# Fitting a minibinder to a DjlA N-terminal domain protein

How does a small helical protein recognize a surface that is oily in some places and charged in others? Burying nonpolar side chains is generally favorable, but polar groups that lose their water need new partners. Our target, a co-chaperone DjlA N-terminal domain-containing protein from Cyanophyceae, presents both kinds of chemistry across its helices and loops.

Target sequence: MSYQSQKNAKSSDFFRTANSKASGIELTAPEALMAISILAVSADGKMAQEEKQTLGANHVRLFSSYSREEFQELFKKVLGLVNKYRPSDVFIAAKNGLTPKLRQTAFAIAADLVLADGVFTQEEQDLLVELWEALELKDEIGQKIMEVMIIKNCTDNS

Starting binder, 65 residues: MNLLDIFKEALKKALSSGSKNKKEARKDFKKNIKILIKEEIEDEEEREELIDIFVEAFEHLMKYQ

Predicted complex (target, then binder):
């Protein structure tokens, strides 16, 4: 129900995997993680409300050895790929560039980016459910990650 | 602020109202990118290259939403 809605098919277009064809795109794990992050943030941006100040992205251990310049070059490369191909083709390439374990990591990072700066909306929940399903995460894992994000972003209960 | 954060913030600012037409949103996105990237990239030529890539990405991705 709230976890599986067909009403916003457009919000899931980026993560649609049906009738996919091999695109020839090959992504390393860092590139794949960046691609999923870009696509998730882009899908969320359409749903955004008037927002309070954004906190910076959390550090990701996969990127811990990257200099500032290396991270910028990675972002430029991946954004260039996103500009060349259908978003769904980039998503599938990114999914295939990640082990099942790293797909969980990618989802956690994407969820953190999407939820970090605002109220946890139904539209954002639907987007993230569609993402974890497209990444083929177990529902148990997707649910747990979402619950942690809600806890992490909780304000002032004493 | 890294480039992903800049992209995210510019997207949210450009799309937050939901009532903007595509031309207005693109214009706002470009304006926001110019402001945010100036604090992180000092080189004007590098900034112009990145701005072009950002705006192209905005237009490309918004076609699928």

Every structure and binding outcome here is computed, not measured. Each round makes one swap in the working design, the best binder so far, beginning with the sequence above.

## Round 1: aspartate in place of Glu56

Does aspartate in place of Glu56 improve recognition of the target?

Prediction: No; recognition is essentially unaffected.

On the binder's third helix, Glu56 rests against target Asn83. Aspartate keeps the charge but, one carbon shorter, only grazes that residue. Binder Lys12 also loses its salt bridge to target Asp44. Neither contact seems decisive, and Glu56 stays.

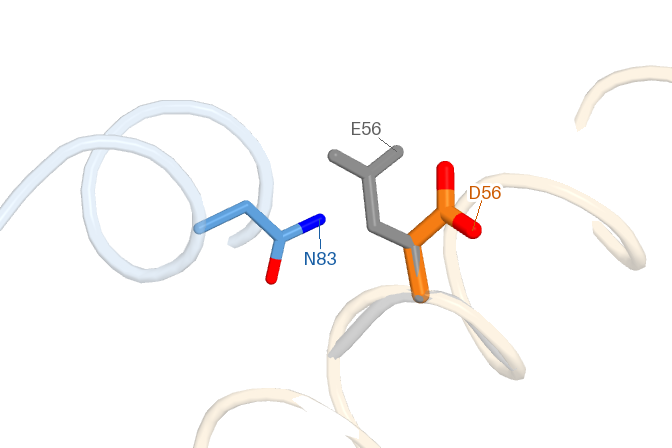
Aspartate (orange) in place of Glu56 (gray), with target Asn83 (blue). The close-ups each come from a single predicted structure, whose polar contacts are dashed; the discussion ignores those that don't recur across predictions.

## Round 2: alanine in place of Lys8

Does alanine in place of Lys8 impair binding?

Prediction: No; binding is left intact.

Lys8, on the first helix, touches target Val41, hydrogen-bonds to the Leu113 backbone and pairs with Asp117. Alanine retains only the Val41 contact. However, binder Lys12 takes over the bond to Leu113 and binder Leu4 reaches target Met34, which may compensate. With no clear gain, we keep Lys8.

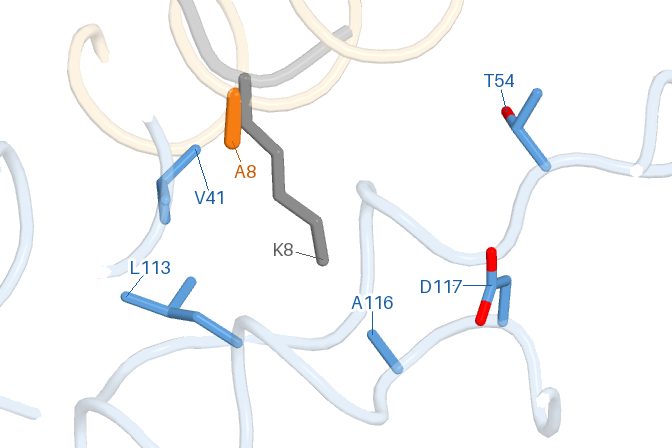
Alanine in place of Lys8, with target Val41, Leu113 and Asp117.

## Round 3: tyrosine in place of Asn2

Claim: the variant with tyrosine in place of Asn2 and the working design bind about equally. True or false?

Prediction: False; the variant binds far worse.

Asn2 sits in the binder's opening loop, against target Phe71. Tyrosine lies against target Arg68 instead, while binder Phe7 loses contact with target Ile38 and Phe75. The bulky ring may unsettle the nonpolar packing nearby. Asn2 stays.

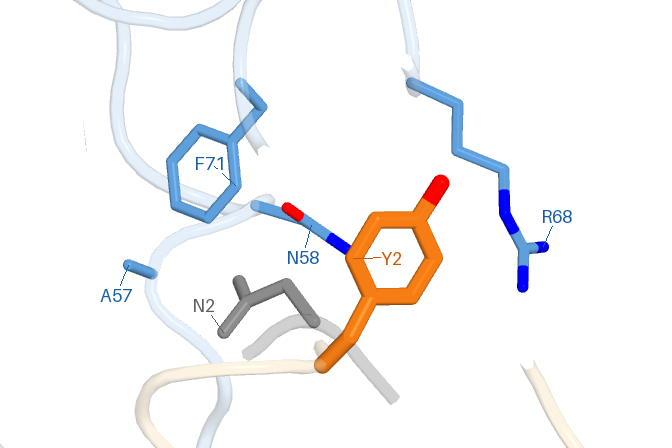
Tyrosine in place of Asn2, with target Arg68 and Phe71.

## Round 4: serine in place of Leu11

Relative to the working design, would serine in place of Leu11 raise or lower binding?

Prediction: Lower it, most likely.

From the first helix, Leu11 covers target Val41 and Ser42. Small, polar serine leaves both and merely brushes target Gly45, so lost nonpolar burial is a likely cost. Elsewhere, one hydrogen bond forms while another and a salt bridge disappear. We keep Leu11.

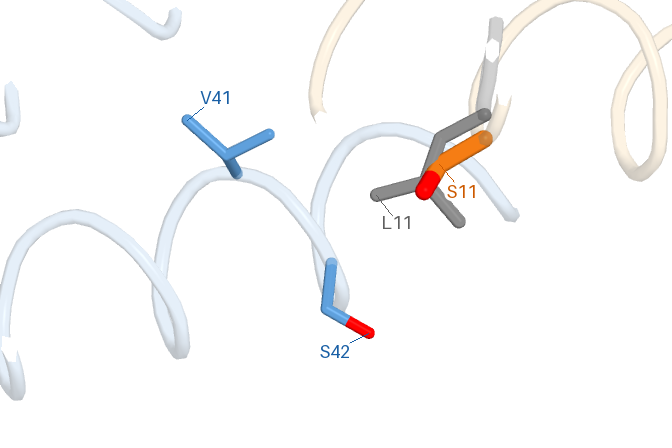
Serine in place of Leu11, with target Val41 and Ser42.

## Round 5: arginine in place of Lys12

Does arginine in place of Lys12 confer better recognition?

Prediction: Yes, recognition improves.

Lys12, on the first helix, forms salt bridges with target Asp44 and Asp117 and touches Ala48. Arginine gives up those bridges and lies along target Ala48, Glu50 and Glu51. Its broad, positive guanidinium group may suit this acidic loop, although no new salt bridge appears. Arg12 enters the working design.

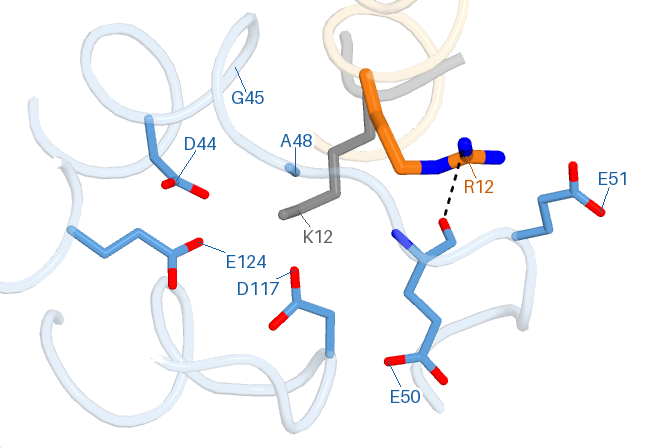
Arginine in place of Lys12, with target Asp44, Ala48, Glu50, Glu51 and Asp117.

## Round 6: aspartate in place of Glu46

Does aspartate in place of Glu46 impair binding?

Prediction: Yes, binding is severely impaired.

Glu46, on the third helix, sits near the like charge of target Glu73. Aspartate holds that negative charge on a shorter arm. The variant cannot be placed reliably on the target, so its contacts offer no explanation. Glu46 stays.

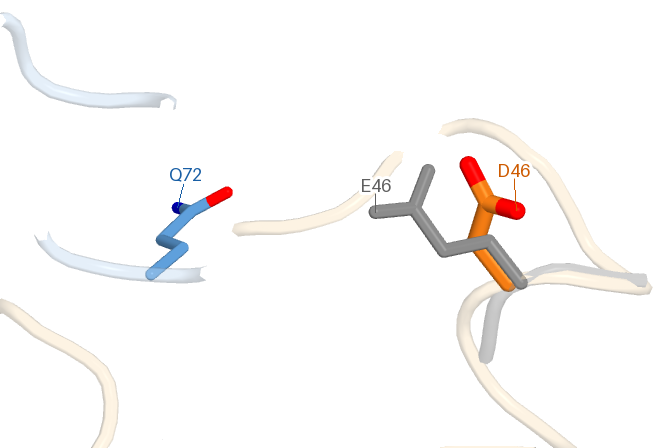
Aspartate in place of Glu46, overlaid on the earlier design's pose, with target Gln72.

## Round 7: aspartate in place of Asn2

Claim: with aspartate in place of Asn2, the binder holds the target about as well as the working design does. True or false?

Prediction: True, about equally well.

Aspartate has nearly the shape of asparagine and preserves the loop's contact with target Phe71. Binder Asp5 gains a hydrogen bond to target Thr54, without evident benefit. A negative charge seems tolerable at this size, but we retain Asn2.

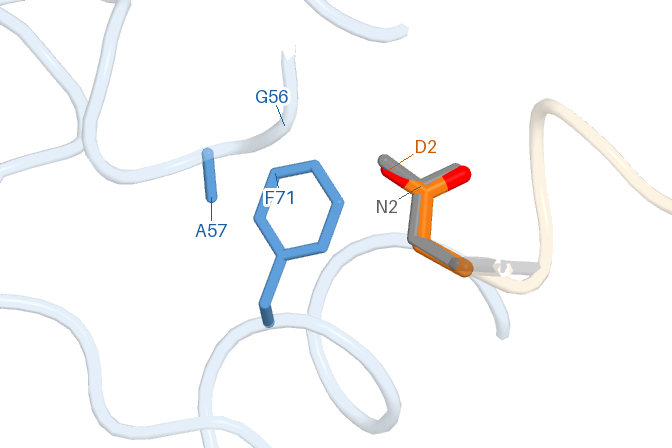
Aspartate in place of Asn2, with target Gly56, Ala57 and Phe71.

## Round 8: leucine in place of Ala57

Would leucine in place of the binder's Ala57 be expected to raise or lower binding?

Prediction: Lower it, most likely by a wide margin.

This third-helix alanine touches target Leu79, and its backbone hydrogen-bonds to Asn83. Leucine keeps both interactions and adds packing against target Val82 and Asn83, yet binder Phe7 parts from target Ile38 and Phe75. The extra bulk may act as a wedge, holding other surfaces apart. Alanine stays.

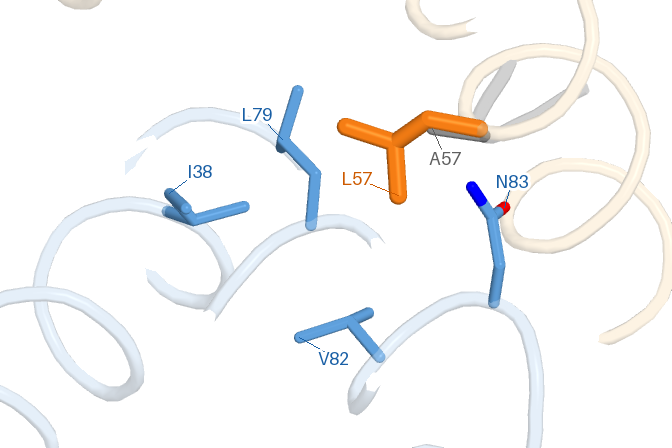
Leucine in place of Ala57, with target Ile38, Leu79, Val82 and Asn83.

## Round 9: lysine in place of His60

Does lysine in place of His60 improve recognition?

Prediction: No, recognition worsens.

His60, on the third helix, hydrogen-bonds to the backbones of target Val82 and Tyr85 while nestling against Val82 and Asn83. Lysine bonds to all three backbones but loses the packing. Binder Arg12 also leaves target Glu50, and binder Gln65 loses its bond to target Ser42. The compact ring probably offers a fit that a flexible chain cannot, and we keep His60.

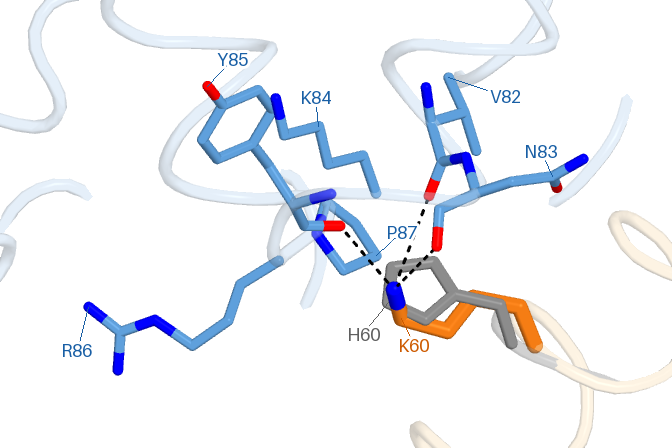
Lysine in place of His60, with target Val82, Asn83 and Tyr85.

## Round 10: valine in place of Phe54

Does valine in place of Phe54 weaken binding?

Prediction: No; binding is about the same.

Both side chains reach target Phe75 and Leu79 from the third helix. Neighboring contacts shift: for example, binder Leu50 meets target Phe75 as binder Leu4 leaves it. A smaller nonpolar group apparently suffices, though it brings no advantage. Phe54 stays.

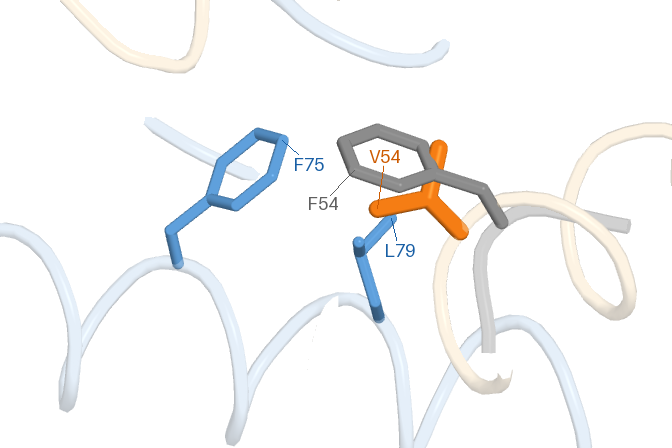
Valine in place of Phe54, with target Phe75 and Leu79.

## Round 11: tyrosine in place of Leu15

Claim: the variant with tyrosine in place of Leu15 roughly matches the working design in binding. True or false?

Prediction: True, they bind about equally.

Either residue on the first helix lies against target Gly45 and Lys46. At target Glu50, binder Ser16 makes contact as binder Arg12 withdraws. There seems to be room for a ring but little for it to gain, so Leu15 remains.

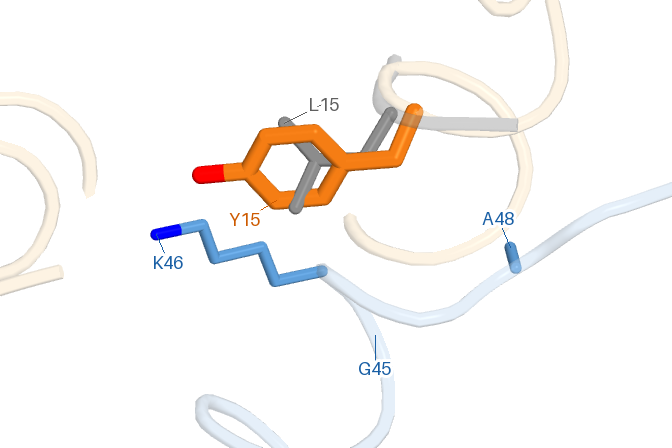
Tyrosine in place of Leu15, with target Gly45, Lys46 and Ala48.

## Round 12: tryptophan in place of Phe54

Relative to the working design, would tryptophan in place of Phe54 raise or lower binding?

Prediction: Lower it sharply, most likely.

Tryptophan keeps the contacts with target Phe75 and Leu79, and binder Ile41 gains one with target Gln72. These contacts do not explain the drop. Since valine is tolerated, the larger indole may exceed the available space. We keep Phe54.

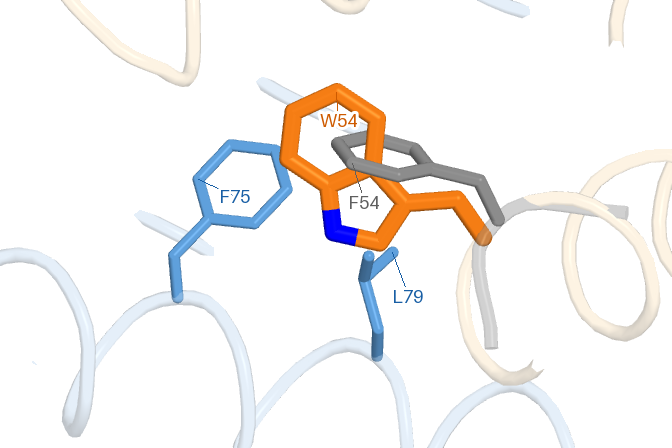
Tryptophan in place of Phe54, with target Phe75 and Leu79.

## Round 13: tryptophan in place of Asn2

Does tryptophan in place of Asn2 confer improved recognition?

Prediction: No, recognition worsens greatly.

The loop still touches target Phe71, and binder Glu56 gains a hydrogen bond to target Asn83, so the contacts reveal no cause. Taken with tyrosine and aspartate, the result suggests that this position prefers a small polar residue to a large ring. Asn2 stays.

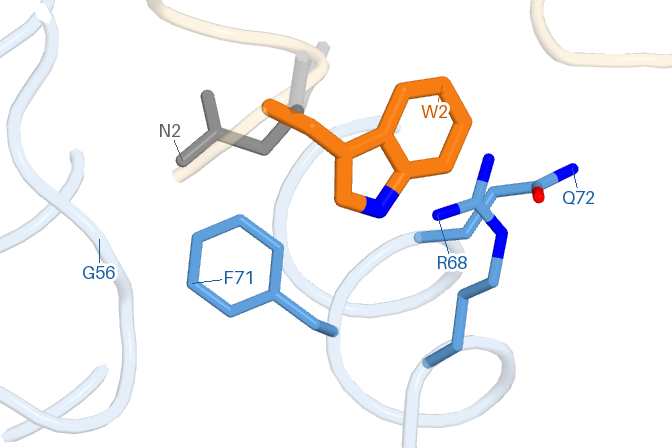
Tryptophan in place of Asn2, with target Arg68, Phe71 and Gln72.

## Round 14: phenylalanine in place of Leu4

Does phenylalanine in place of Leu4 impair binding?

Prediction: No, it improves binding.

Leu4, early in the first helix, touches target Ser37, Ile38 and Phe75. Phenylalanine keeps these and extends to Val41, Leu55 and Leu113, probably filling a nonpolar hollow more completely. Binder Asn2 and Asp5 gain hydrogen bonds to the target, while binder Lys8 loses one and binder Glu49 loses its salt bridge to target Lys76. Phe4 joins Arg12 in the working design.

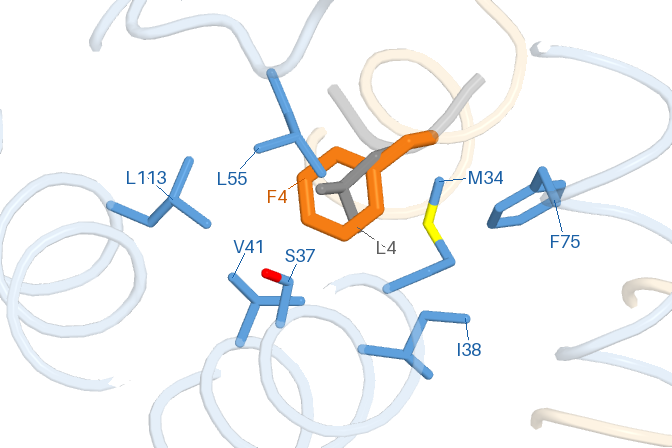
Phenylalanine in place of Leu4, with target Ser37, Ile38, Val41, Leu55, Phe75 and Leu113.

## Round 15: asparagine in place of Gln65

Claim: asparagine in place of Gln65 gives about the same binding as the working design. True or false?

Prediction: True, about the same.

At the binder's C-terminus, either amide touches target Phe14 and hydrogen-bonds to the Ser42 backbone. The extra carbon of glutamine seems dispensable, but removing it gains nothing. Gln65 remains.

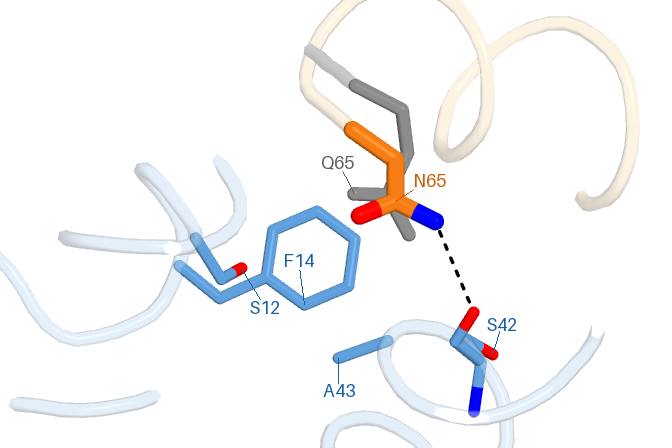
Asparagine in place of Gln65, with target Phe14 and Ser42.

## Round 16: glutamine in place of Leu11

Would glutamine in place of Leu11 be expected to raise or lower binding?

Prediction: Lower it, and probably by a lot.

Leucine covers target Val41 and Ser42. Glutamine hydrogen-bonds to Ser42 but leaves Val41, and binder Asn2 and Phe4 both lose target Leu55. As with serine, a polar group seems a poor substitute for nonpolar cover, even when it finds a partner. Leu11 stays.

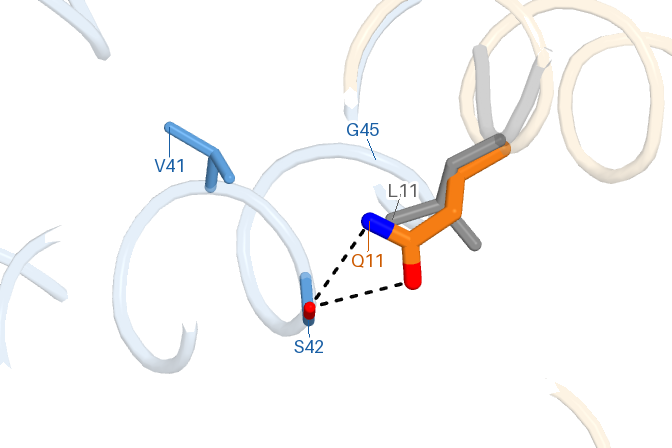
Glutamine in place of Leu11, with target Val41, Ser42 and Gly45.

## What does this target want?

The best design carries phenylalanine in place of Leu4 and arginine in place of Lys12. It is predicted to bind far better than the start, with a confidently modelled interface.

Final sequence: MNLFDIFKEALRKALSSGSKNKKEARKDFKKNIKILIKEEIEDEEEREELIDIFVEAFEHLMKYQ

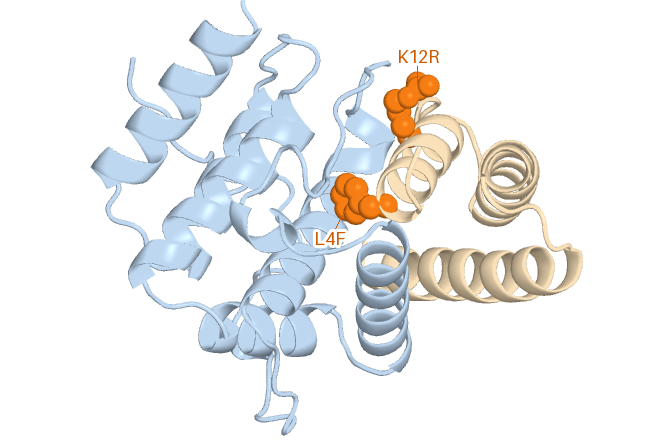
The final complex, with the target pale blue, the binder pale orange, and binder Phe4 and Arg12 as orange spheres.

The binder's first and third helices carry the modelled interface. Its Leu3, Phe4, Phe7, Leu11 and Phe54 cover a nonpolar surface around target Ile38, Val41, Phe75 and Leu79, while its Leu61 and Tyr64, both untested, meet target Phe14 and Pro87.

On the binder, the predictions favor phenylalanine at position 4, nonpolar leucine at 11, and arginine at 12, which finally rests against target Gln49 and Glu50. They also favor a small polar residue at 2, phenylalanine or valine at 54, small alanine at 57 and the histidine ring at 60. Positions 8, 15, 56 and 65 each tolerate the one swap tried.

The predictions argue against large rings at 2, serine or glutamine at 11, tryptophan at 54, leucine at 57, lysine at 60 and, for unclear reasons, aspartate at 46. They favor added bulk where the target seems to have a hollow to receive it, and an extra hydrogen bond does not appear to repay lost packing.